# Reading an antibody interface on a DUF2007 domain, edit by edit

The target is a DUF2007 domain-containing protein from Cytophagales; the sequence used here may be one domain of it. The binder is an antibody Fv, a VH paired with a VL. All statements about structure and binding here come from computer prediction, and nothing has been measured.

Target sequence: MGNWVTVFKEKDRMRAELLKNELENNNIETVILDKVDHNYPVLGIVEIKVLESQKTLAEQIINDFRIDD

Starting binder, VH then VL: VH: QVQLVQSGAEVKKPGSSVKVSCKASGYISSFTLINWVRQAPGQGLEWMGEILLSNGGAYYNEKFKAKATITADKSTSTAYMELSSLRSEDTAVYYCARNSPHDTFLLAYWGQGTTVTVSS VL: DIQMTQSPSSLSASVGDRVTITCRASQDIEESLNWYQQKPGKAPKLLIYYAKWLQSGVPSRFSGSGSGTDFTFTISSLQPEDIATYFCQQFNDFLHTFGGGTKVEIK

Here is the predicted structure of the unmutated complex.
Amino acid sequence: MGNWVTVFKEKDRMRAELLKNELENNNIETVILDKVDHNYPVLGIVEIKVLESQKTLAEQIINDFRIDD
Amino acid sequence: QVQLVQSGAEVKKPGSSVKVSCKASGYISSFTLINWVRQAPGQGLEWMGEILLSNGGAYYNEKFKAKATITADKSTSTAYMELSSLRSEDTAVYYCARNSPHDTFLLAYWGQGTTVTVSS
Amino acid sequence: DIQMTQSPSSLSASVGDRVTITCRASQDIEESLNWYQQKPGKAPKLLIYYAKWLQSGVPSRFSGSGSGTDFTFTISSLQPEDIATYFCQQFNDFLHTFGGGTKVEIK
């Protein structure tokens, strides 16, 4: 079983979902973990996780990815 | 190449204000946050707040909320921090730092620092 | 707030020595911890992210380990250019809390 590592943390779930879609379009299995902070309920800490074996490729894809506002 | 270039050193009197600038160049995205971190002489680092360059949304460390006002000019990719009602304990180096392109919580790139000296 | 306790505050070692620095978080921060190097008069430089990953261009003599509350930063063989202050920094919340720093000197 592969080890899951965080490659991206984001405050906005929608932007995290866009990154997830981009990673999956590049055949990288991706999991989102959305941590609710009870002290900051309107802000999330959204973690994007990939298998450790795909970490470097995922980071490269994320680094090249652009999101229009 | 990602760069952050800050405005020059300032010497100020107590009670005045100062506005420090931080110009970002290179890759800019809707994820780009500029963070402000202070370092008093001989001391550690304190995170003051951040601003999203794309829309000017700022979030502050509560400790500095009354002292600092963080703003941005999207057209020049420049963040600003204004410190008000300066006191001698505000003497510090103020750094701006930005996240990596793919992670908003990693302070990967740092400006050269702006020394603010408040002397009575 | 999450507090970071870094130790020692300073150390002196010889070239070639193994140097170990620790940080302890006041609560579980998982692996959300970075290590920075700051040379005199310079901005901090990110060396290690997420407790153990080496930033690009950073020499392999630098390493990090730990999870939860206890974290270790190691220089396997101290070099003259490693004279600096080293900081840990947690990012398990929005506050980016830094440790107090460790000044490393050559004796």
């Amino acid at each position: 079983m592969g080890n899951w590592v965080t490659v991206f943390k984001e405050k906005d779930r929608m932007r995290a979902e866009l990154l997830k879609n981009e990673l999956e379009n590049n055949n990288i299995e991706t999991v989102i973990l959305d941590k609710v902070d009870h002290n900051y309920p309107v802000l999330g800490i959204v973690e994007i996780k990939v298998l450790e074996s795909q970490k470097t490729l995922a980071e490269q894809i994320i680094n090249d990815f652009r999101i229009d506002d | 190449q990602v760069q952050l270039v800050q405005s020059g050193a300032e010497v100020k009197k107590p009670g005045s204000s100062v506005k420090v600038s931080c110009k970002a160049s290179g890759y800019i995205s809707s994820f780009t946050l500029i963070n402000w971190v202070r370092q008093a002489p001989g001391q550690g680092l304190e995170w003051m707040g951040e601003i999203l360059l794309s829309n000017g949304g700022a979030y502050y460390n509560e400790k500095f909320k009354a002292k600092a006002t963080i703003t941005a000019d999207k057209s020049t990719s420049t963040a600003y921090m204004e410190l008000s009602s300066l006191r001698s304990e505000d003497t510090a180096v103020y750094y701006c730092a930005r996240n990596s392109p793919h992670d908003t919580f990693l302070l990967a790139y740092w400006g050269q620092g702006t020394t603010v000296t408040v002397s009575s | 707030d999450i507090q970071m306790t870094q130790s020692p505050s300073s150390l002196s070692a010889s070239v070639g020595d193994r140097v170990t620095i620790t940080c302890r978080a006041s609560q579980d921060i998982e692996e959300s911890l970075n290590w920075y190097q700051q040379k005199p008069g310079k901005a901090p430089k990110l060396l290690i992210y997420y407790a153990k990953w080496l930033q690009s261009g950073v020499p392999s003599r630098f390493s990090g380990s730990g999870s939860g509350t206890d974290f270790t930063f190691t220089i396997s063989s101290l070099q003259p250019e490693d004279i600096a202050t080293y900081f840990c920094q947690q990012f398990n919340d929005f506050l980016h809390t830094f440790g107090g720093g460790t000044k490393v000197e050559i004796k």

Residues are numbered sequentially along each chain, not by an antibody scheme.

The starting design lies across a target strand and the loop that follows it, from F8 to K11, with a loop around Y40 and L43 on one side and a helix carrying I62 on the other. CDR-H3 of VH sits in the middle. VH H102 touches target F8 and I62, D103 rests against F8 and K9, T104 hydrogen-bonds to K9, and F105 covers K9, E10, K11 and I45. From CDR-H2, VH E50 forms a salt bridge with target K11, while Y59 lies against Y40 and L43. VL contributes Y50 against K9, S32 hydrogen-bonded to K9, and F94 near K11, Y40, L43 and I45. VL E30 sits close to target E47, which carries the same charge.

In each round, edits are made to the best design so far, called the baseline. An edit is carried forward only if the variant is predicted to beat it.

## Round 1: VH P101K + H102W + D103N

Effect on affinity, VH P101K + H102W + D103N: beneficial, by a large predicted margin. All three edits are carried forward.

These neighbors sit in CDR-H3. P101 has only a glancing contact with target F8 and N63; K101 makes backbone hydrogen bonds to R15 and D69. H102 touches F8 and I62, and W102 keeps both while adding R66, I67 and a backbone hydrogen bond to R15. D103 lies against F8 and K9, whereas the side chain of N103 hydrogen-bonds to E10 and to the backbone of K9. The whole pose also shifts. A larger aromatic at 102 probably helps by covering more of the target, but the edits arrive together, so none can take the credit alone.

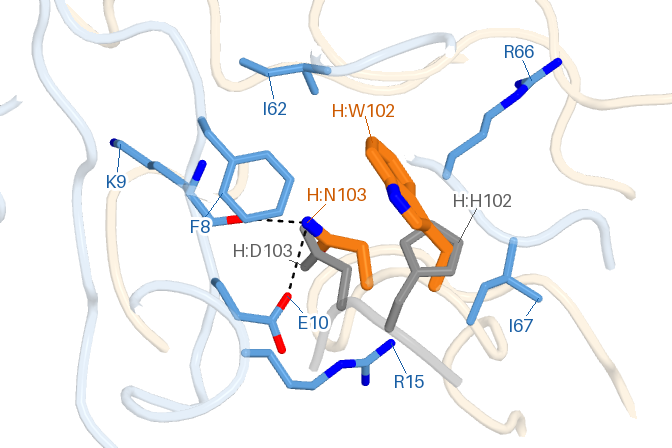
VH H102W and D103N, old side chains gray and new ones orange, with target residues including F8, K9, E10 and R15 in blue. Throughout, dashed lines are the polar contacts of just the one model drawn; the text follows the consensus of the predictions, so the two can differ.

## Round 2: VH E50T

Once the VH E50T variant is considered, binding is expected to decrease sharply relative to the baseline, which stays as it was.

E50 is in CDR-H2. In the baseline it forms a salt bridge with target K11, hydrogen-bonds to Y40 and lies against both. The model cannot place T50 reliably, so its new contacts are best left unread. The likely reason for the drop is charge: threonine is neutral and cannot pair with a lysine as glutamate does.

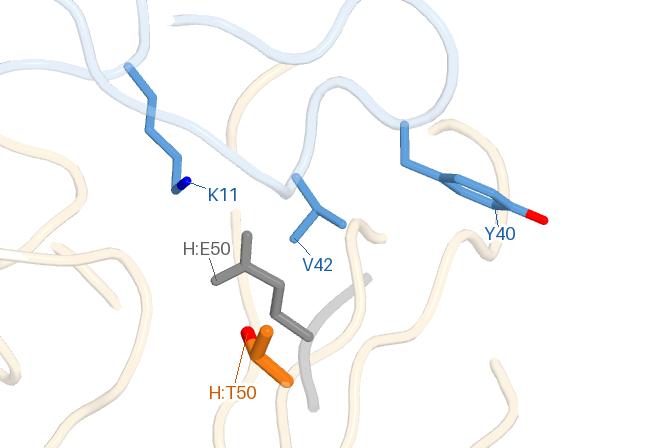
VH E50T, with target K11, Y40 and V42.

## Round 3: VH F31L + T104E + F105S

In our computational screen, VH F31L + T104E + F105S is predicted to weaken binding, and by a lot. The baseline holds.

At F31, in CDR-H1, the aromatic ring lies against target D12, M14 and R15; L31 touches D12 and L43 instead. In CDR-H3, T104 hydrogen-bonds to E10 through both backbone and side chain, and its side chain also reaches the backbone of K11. E104 keeps the K11 bond and gains a salt bridge with R15, but now sits close to the like charge of E10. F105 covers K9, E10, K11 and I45, while S105 has only a slight contact with K11. Lost coverage at 105 and repulsion at 104 could both contribute, though the bundle cannot separate them.

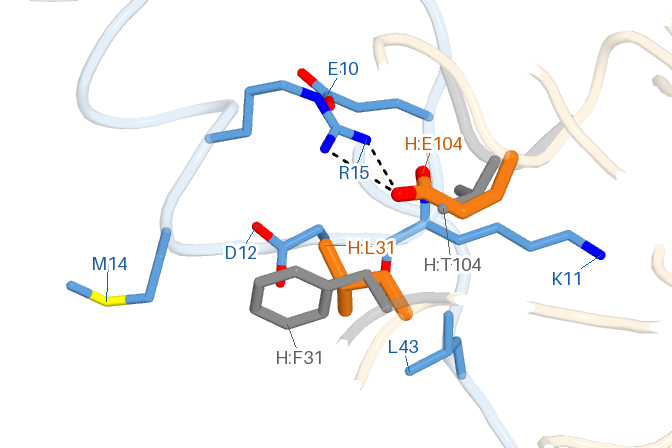
VH T104E and F31L, with target E10, K11, D12, M14, R15 and L43.

## Round 4: VH F105Q

Against the target, the VH F105Q variant is predicted to perform worse than the baseline, so F105 is retained.

This edit tests position 105 by itself. The phenylalanine spreads over target K9, E10, K11 and I45; Q105 keeps only K11. Elsewhere, VH Y59 loses its hydrogen bond to D37. The inference is that a polar side chain is a poor substitute for an aromatic ring on this patch, which includes the greasy I45.

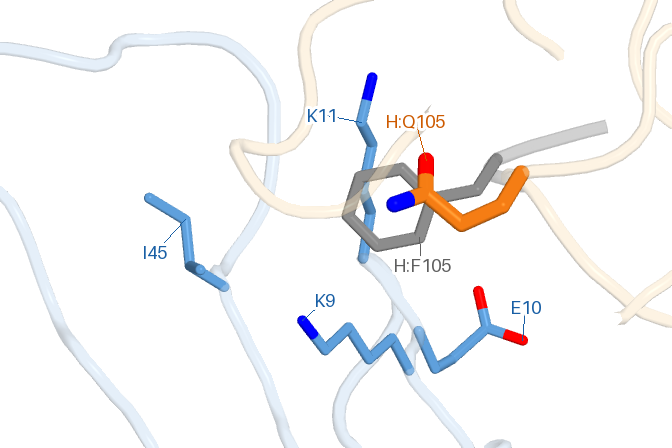
VH F105Q, with target K9, E10, K11 and I45.

## Round 5: VL Y49N

If Y49N is introduced into VL, the prediction is that binding to the target will weaken. The edit is dropped.

Y49 is a framework residue beside CDR-L2, and it hydrogen-bonds to target R66. N49 is also polar, but it only grazes R66, probably because its side chain is shorter. Some VH contacts fade too, including the hydrogen bond from N103 to E10.

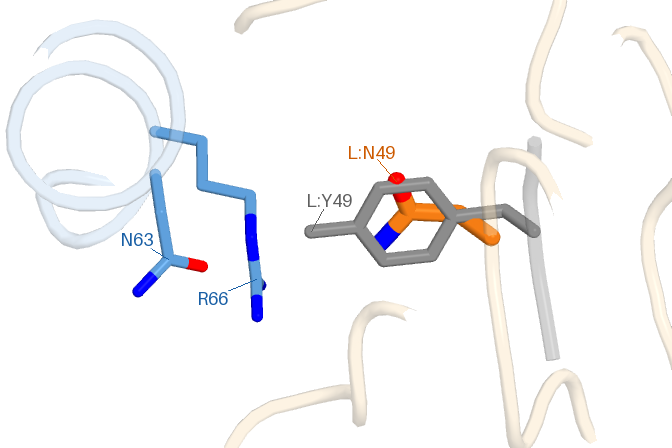
VL Y49N, with target N63 and R66.

## Round 6: VH Y109Q

For the binder carrying VH Y109Q, the predicted association with the target is on par with the baseline. The baseline is unchanged.

Y109, late in CDR-H3, both hydrogen-bonds to and lies against D69, the last residue of the target sequence. Q109 has little contact with it, and VL Q55 loses its own hydrogen bond to D69. Since these losses carry almost no predicted cost, contact with this chain end may be worth little.

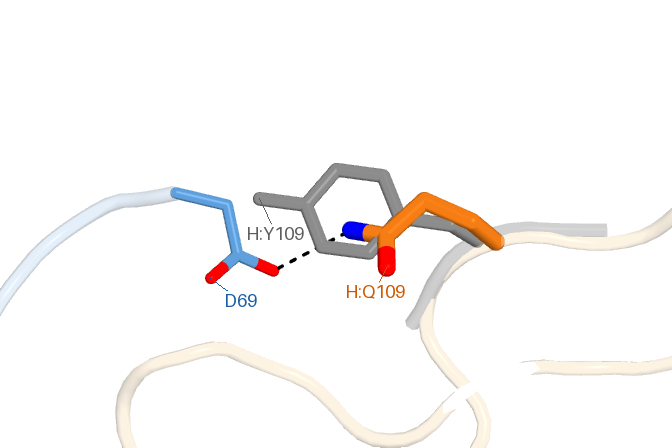
VH Y109Q, with target D69.

## Round 7: VH A108E + VL Y49M + N92S

Effect on affinity, VH A108E + VL Y49M + N92S: detrimental, as predicted. None of the three is kept.

VH A108 has a slight contact with target D69, and E108 has no lasting contact at all. VL M49, like N49 before it, loses the hydrogen bond to R66. In CDR-L3, the side chain of N92 hydrogen-bonds to K9; S92 reaches K9 through its backbone instead. VL W53 gains contact with F8 and I62, but this does not rescue the variant. The lost R66 bond is a plausible contributor, since methionine lacks tyrosine's hydroxyl, but the bundle leaves each edit's share unknown.

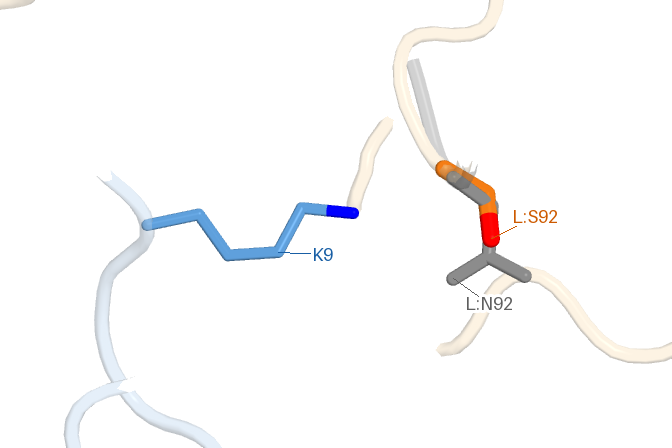
VL N92S, with target K9.

## Round 8: VH N103D

Once the VH N103D variant is considered, binding is expected to fall far below the baseline. N103 stays.

This edit restores the starting residue at 103 while leaving K101 and W102 in place. The side chain of N103 hydrogen-bonds to E10 and to the backbone of K9. D103 loses both, turning to F8 and a salt bridge with R66. That new salt bridge does not compensate in the prediction. The lost hydrogen bonds are the likeliest reason, and the result suggests that asparagine matters to the gain in Round 1.

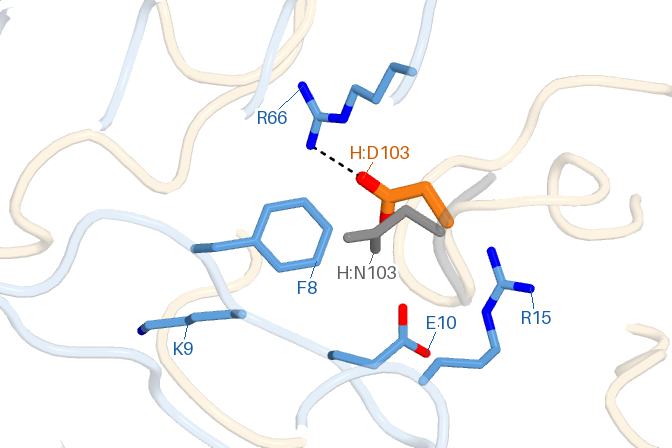
VH N103D, with target F8, K9, E10, R15 and R66.

## Round 9: VL Y50D

In our computational screen, VL Y50D is predicted to weaken binding severely. The baseline holds.

Y50, in CDR-L2, lies against target V7 and F8. D50 makes no lasting contact with the target. A small, charged side chain is poorly suited to a hydrophobic surface that an aromatic ring can cover, which probably explains much of the drop. VL Q55 picks up a hydrogen bond to R66 but gives up the one to D69.

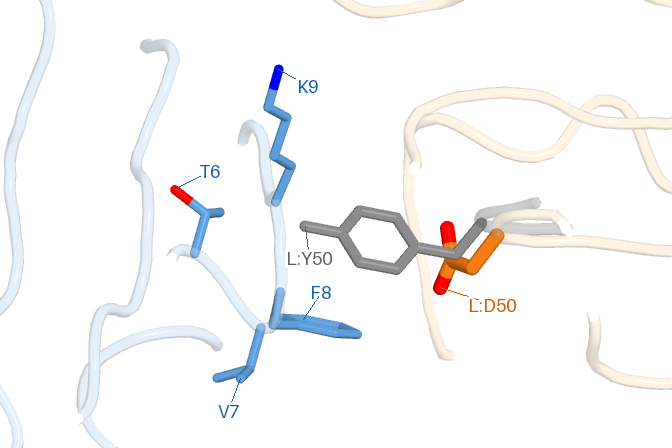
VL Y50D, with target T6, V7, F8 and K9.

## Round 10: VH W102M + A108H + VL Y50D

Against the target, the VH W102M + A108H + VL Y50D variant is predicted to perform far worse than the baseline, which again stands.

W102 covers F8, I62, R66 and I67, with a backbone hydrogen bond to R15. M102 is left with glancing contacts only. H108 finds no steady partner, and VL D50 again loses V7 and F8. Because Y50D is costly by itself, it may account for much of this result. W102M looks unfavorable from its contacts, but its own cost is not isolated.

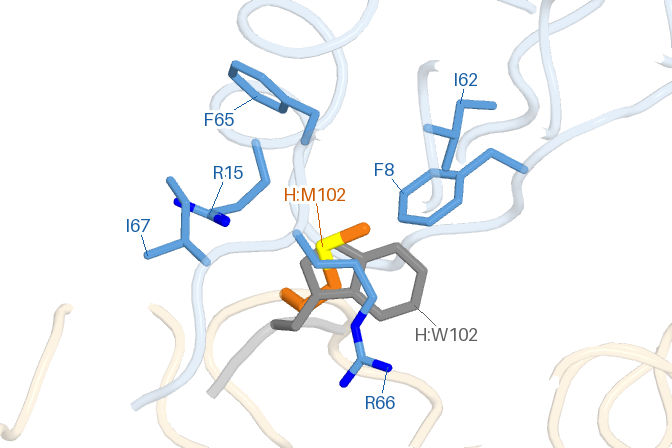
VH W102M, with target F8, R15, I62, F65, R66 and I67.

## Round 11: VH T104S

If T104S is introduced into VH, binding to the target is predicted to improve. S104 is carried forward and joins the baseline.

Both residues hydrogen-bond to target E10 through backbone and side chain, and both reach the backbone of K11 with the side chain. Serine gives up threonine's packing against E10 but keeps its contact with K11. Nearby, W102 gains R15 and F65, while N103 loses its bond to E10. The contacts alone do not clearly explain the gain.

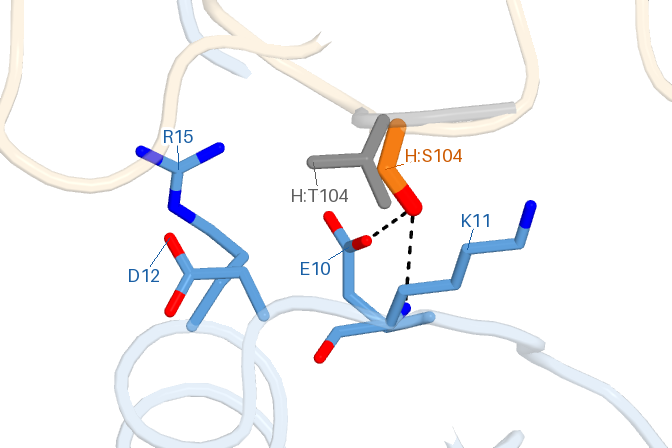
VH T104S, with target E10, K11, D12 and R15.

## Round 12: VL E30P

For the binder carrying VL E30P, the predicted association with the target is on par with the baseline. E30 remains.

In CDR-L1, E30 hydrogen-bonds to target T6 and forms a salt bridge with K9, but it also sits near the like charge of E47. P30 has no steady contact. Removing the glutamate takes away attraction and repulsion together, which may be why the prediction hardly moves.

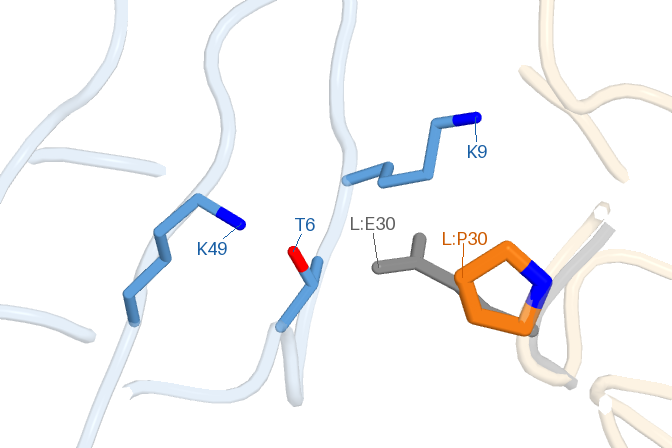
VL E30P, with target T6, K9 and K49.

## Round 13: VL F94M

Effect on affinity, VL F94M: none expected. The baseline is kept.

F94, in CDR-L3, lies against target V36, D37, G44 and I45. M94 holds on to G44 and I45 and trades the others for K11 and L43. Both side chains are sizeable and hydrophobic, so a near-even exchange is a reasonable reading.

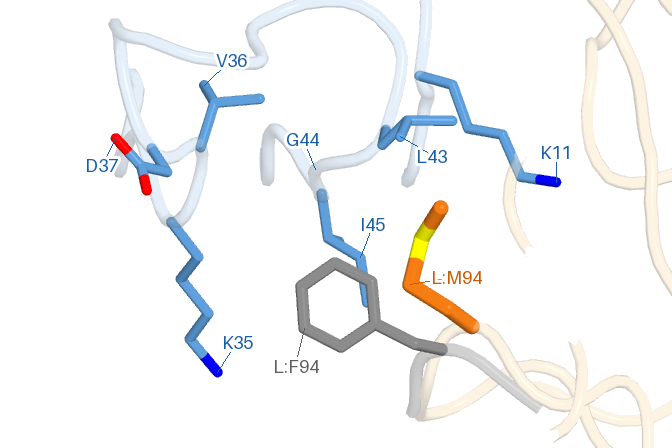
VL F94M, with target K11, K35, V36, D37, L43, G44 and I45.

## Round 14: VH F31Y + L33I + VL K52R

Once the VH F31Y + L33I + VL K52R variant is considered, binding is expected to decrease relative to the baseline. None of these edits is carried forward.

F31 touches target K11 and D12; Y31 keeps D12 and exchanges K11 for R15. I33 still lies against L43, as L33 does, and VL R52 preserves the salt bridge from K52 to E59. The direct contacts therefore change little. W102 does lose R15 and I62, but nothing in the contacts shows which edit is responsible.

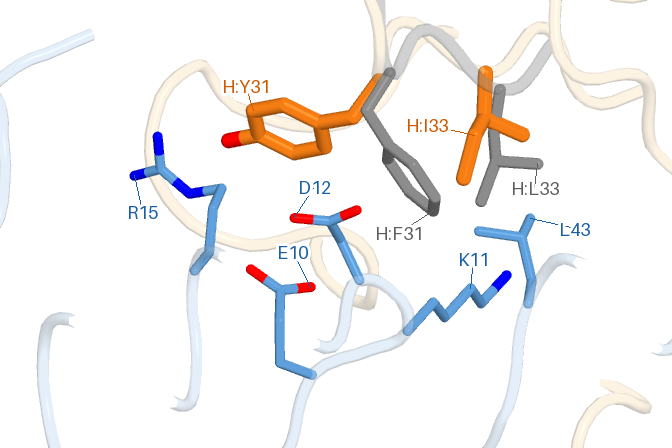
VH F31Y and L33I, with target E10, K11, D12, R15 and L43.

## Round 15: VL W53H

In our computational screen, VL W53H is predicted to weaken binding. W53 stays in place.

In CDR-L2, W53 lies against target E59 and N63 on the helix. H53 keeps only a light touch on E59. Histidine is a smaller aromatic, so it probably covers too little of this surface. W102 also gives up R15 while gaining a hydrogen bond to D69.

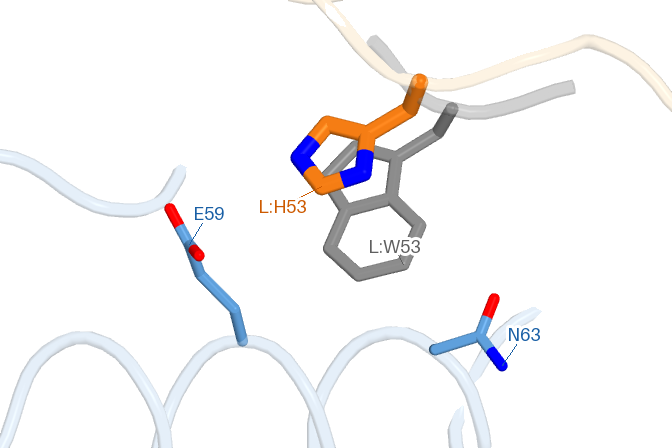
VL W53H, with target E59 and N63.

## Round 16: VH A108H

Against the target, the VH A108H variant is predicted to perform on par with the baseline, so A108 is kept.

This round tests the histidine alone. A108 has a slight contact with target D69, and H108 lies squarely against it. The extra contact brings no predicted gain, in keeping with the small effect of losing D69 contacts in Round 6.

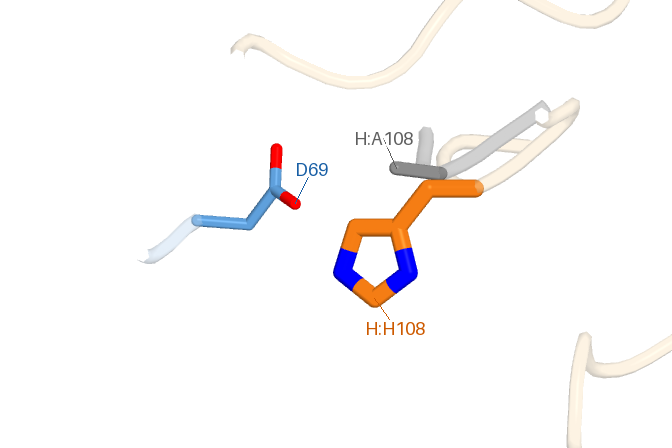
VH A108H, with target D69.

## Round 17: VH N103F

If N103F is introduced into VH, binding to the target is predicted to weaken greatly. The baseline holds.

N103 now hydrogen-bonds through its side chain to the backbone of K9. F103 cannot make that bond and lies against F8 instead, while W102 loses I62. Aspartate and phenylalanine differ greatly, yet both lose the K9 bond and both are predicted to do badly. This strengthens the inference that the bond matters.

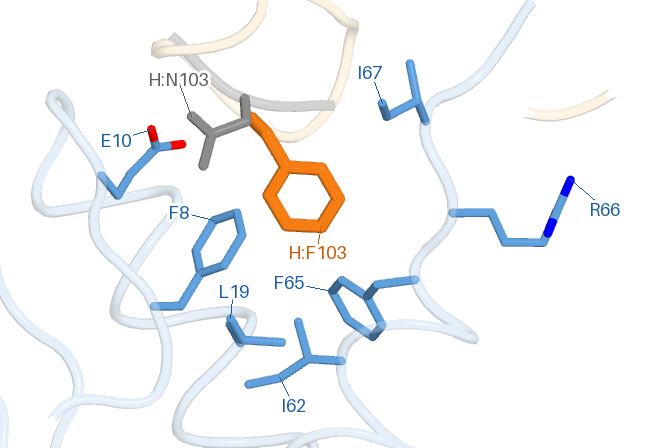
VH N103F, with target residues including F8, E10, I62, F65 and R66.

## Round 18: VH A58L

For the binder carrying VH A58L, the association with the target is predicted to be favored over the baseline. L58 is carried forward.

A58, in CDR-H2, has no steady contact with the target. L58 lies against Y40, and nearby Y60 also comes to rest there. A larger hydrophobic side chain can cover part of the tyrosine, which probably accounts for some of the gain. On the other chain, VL D93 gains a salt bridge with K35, while E30 loses its salt bridge with K9.

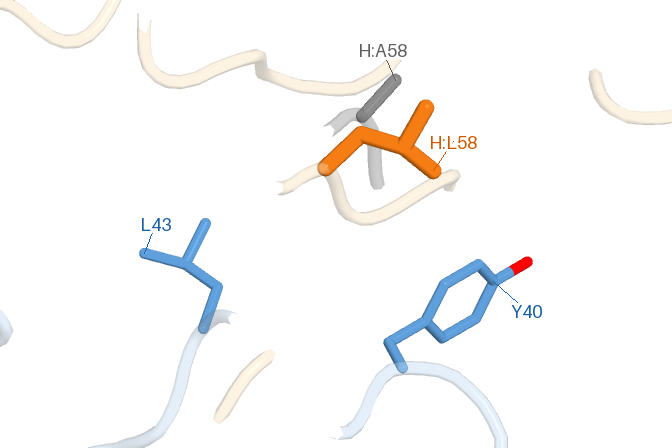
VH A58L, with target Y40 and L43.

## The final design

The overall best design is the Round 18 variant. It carries VH A58L, P101K, H102W, D103N and T104S, with VL unchanged, and is predicted to bind far better than the start.

Final binder, VH then VL: VH: QVQLVQSGAEVKKPGSSVKVSCKASGYISSFTLINWVRQAPGQGLEWMGEILLSNGGLYYNEKFKAKATITADKSTSTAYMELSSLRSEDTAVYYCARNSKWNSFLLAYWGQGTTVTVSS VL: DIQMTQSPSSLSASVGDRVTITCRASQDIEESLNWYQQKPGKAPKLLIYYAKWLQSGVPSRFSGSGSGTDFTFTISSLQPEDIATYFCQQFNDFLHTFGGGTKVEIK

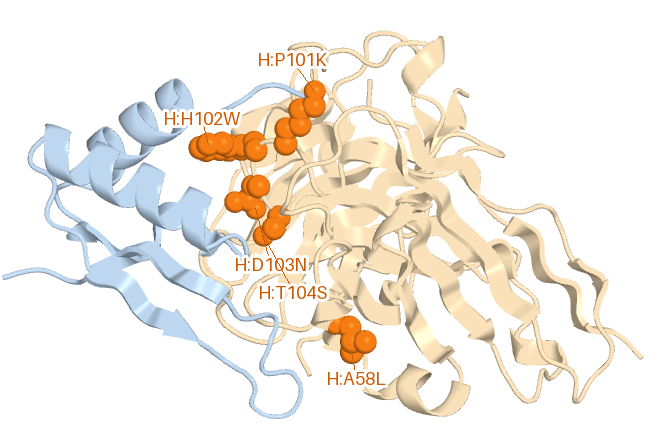
The whole final complex, with the target pale blue, the binder pale orange and the side chains that differ from the start shown as orange spheres.

## What this target wants from a binder

The predictions favor a CDR-H3 that follows the target from F8 to K11. At VH 103 they favor asparagine, whose side chain hydrogen-bonds to the backbone of K9; aspartate and phenylalanine both lose that bond and fare far worse. At VH 104 they favor a small hydroxyl side chain, serine over threonine. Glutamate there is suspect because it sits near E10, though it was tried only in a bundle. At VH 105 they favor an aromatic ring over K9, E10, K11 and I45, and glutamine is a poor replacement. Tryptophan at VH 102 makes broad contacts, but it was only ever changed alongside other edits, so its own value is likely rather than shown.

In CDR-H2, an acid at VH 50 suits target K11, and a larger hydrophobic residue at VH 58 suits Y40. On VL, the predictions favor tyrosine at 50 against V7 and F8, tyrosine at 49 to hydrogen-bond with R66, and tryptophan at 53 against E59 and N63.

Other positions look more forgiving. Single edits at VH 108 and 109, beside D69, leave predicted binding about level, as do VL E30P and F94M. VH 31 and 33 and VL 52 were changed only in bundles, so their individual preferences remain open.

The edits to avoid are those that remove the charge facing K11, give up the hydrogen bond to the K9 backbone, or put small or polar side chains where aromatic rings cover the target. A new contact is not enough by itself: the salt bridge to R66 gained by N103D does not make up, in the predictions, for what that edit loses.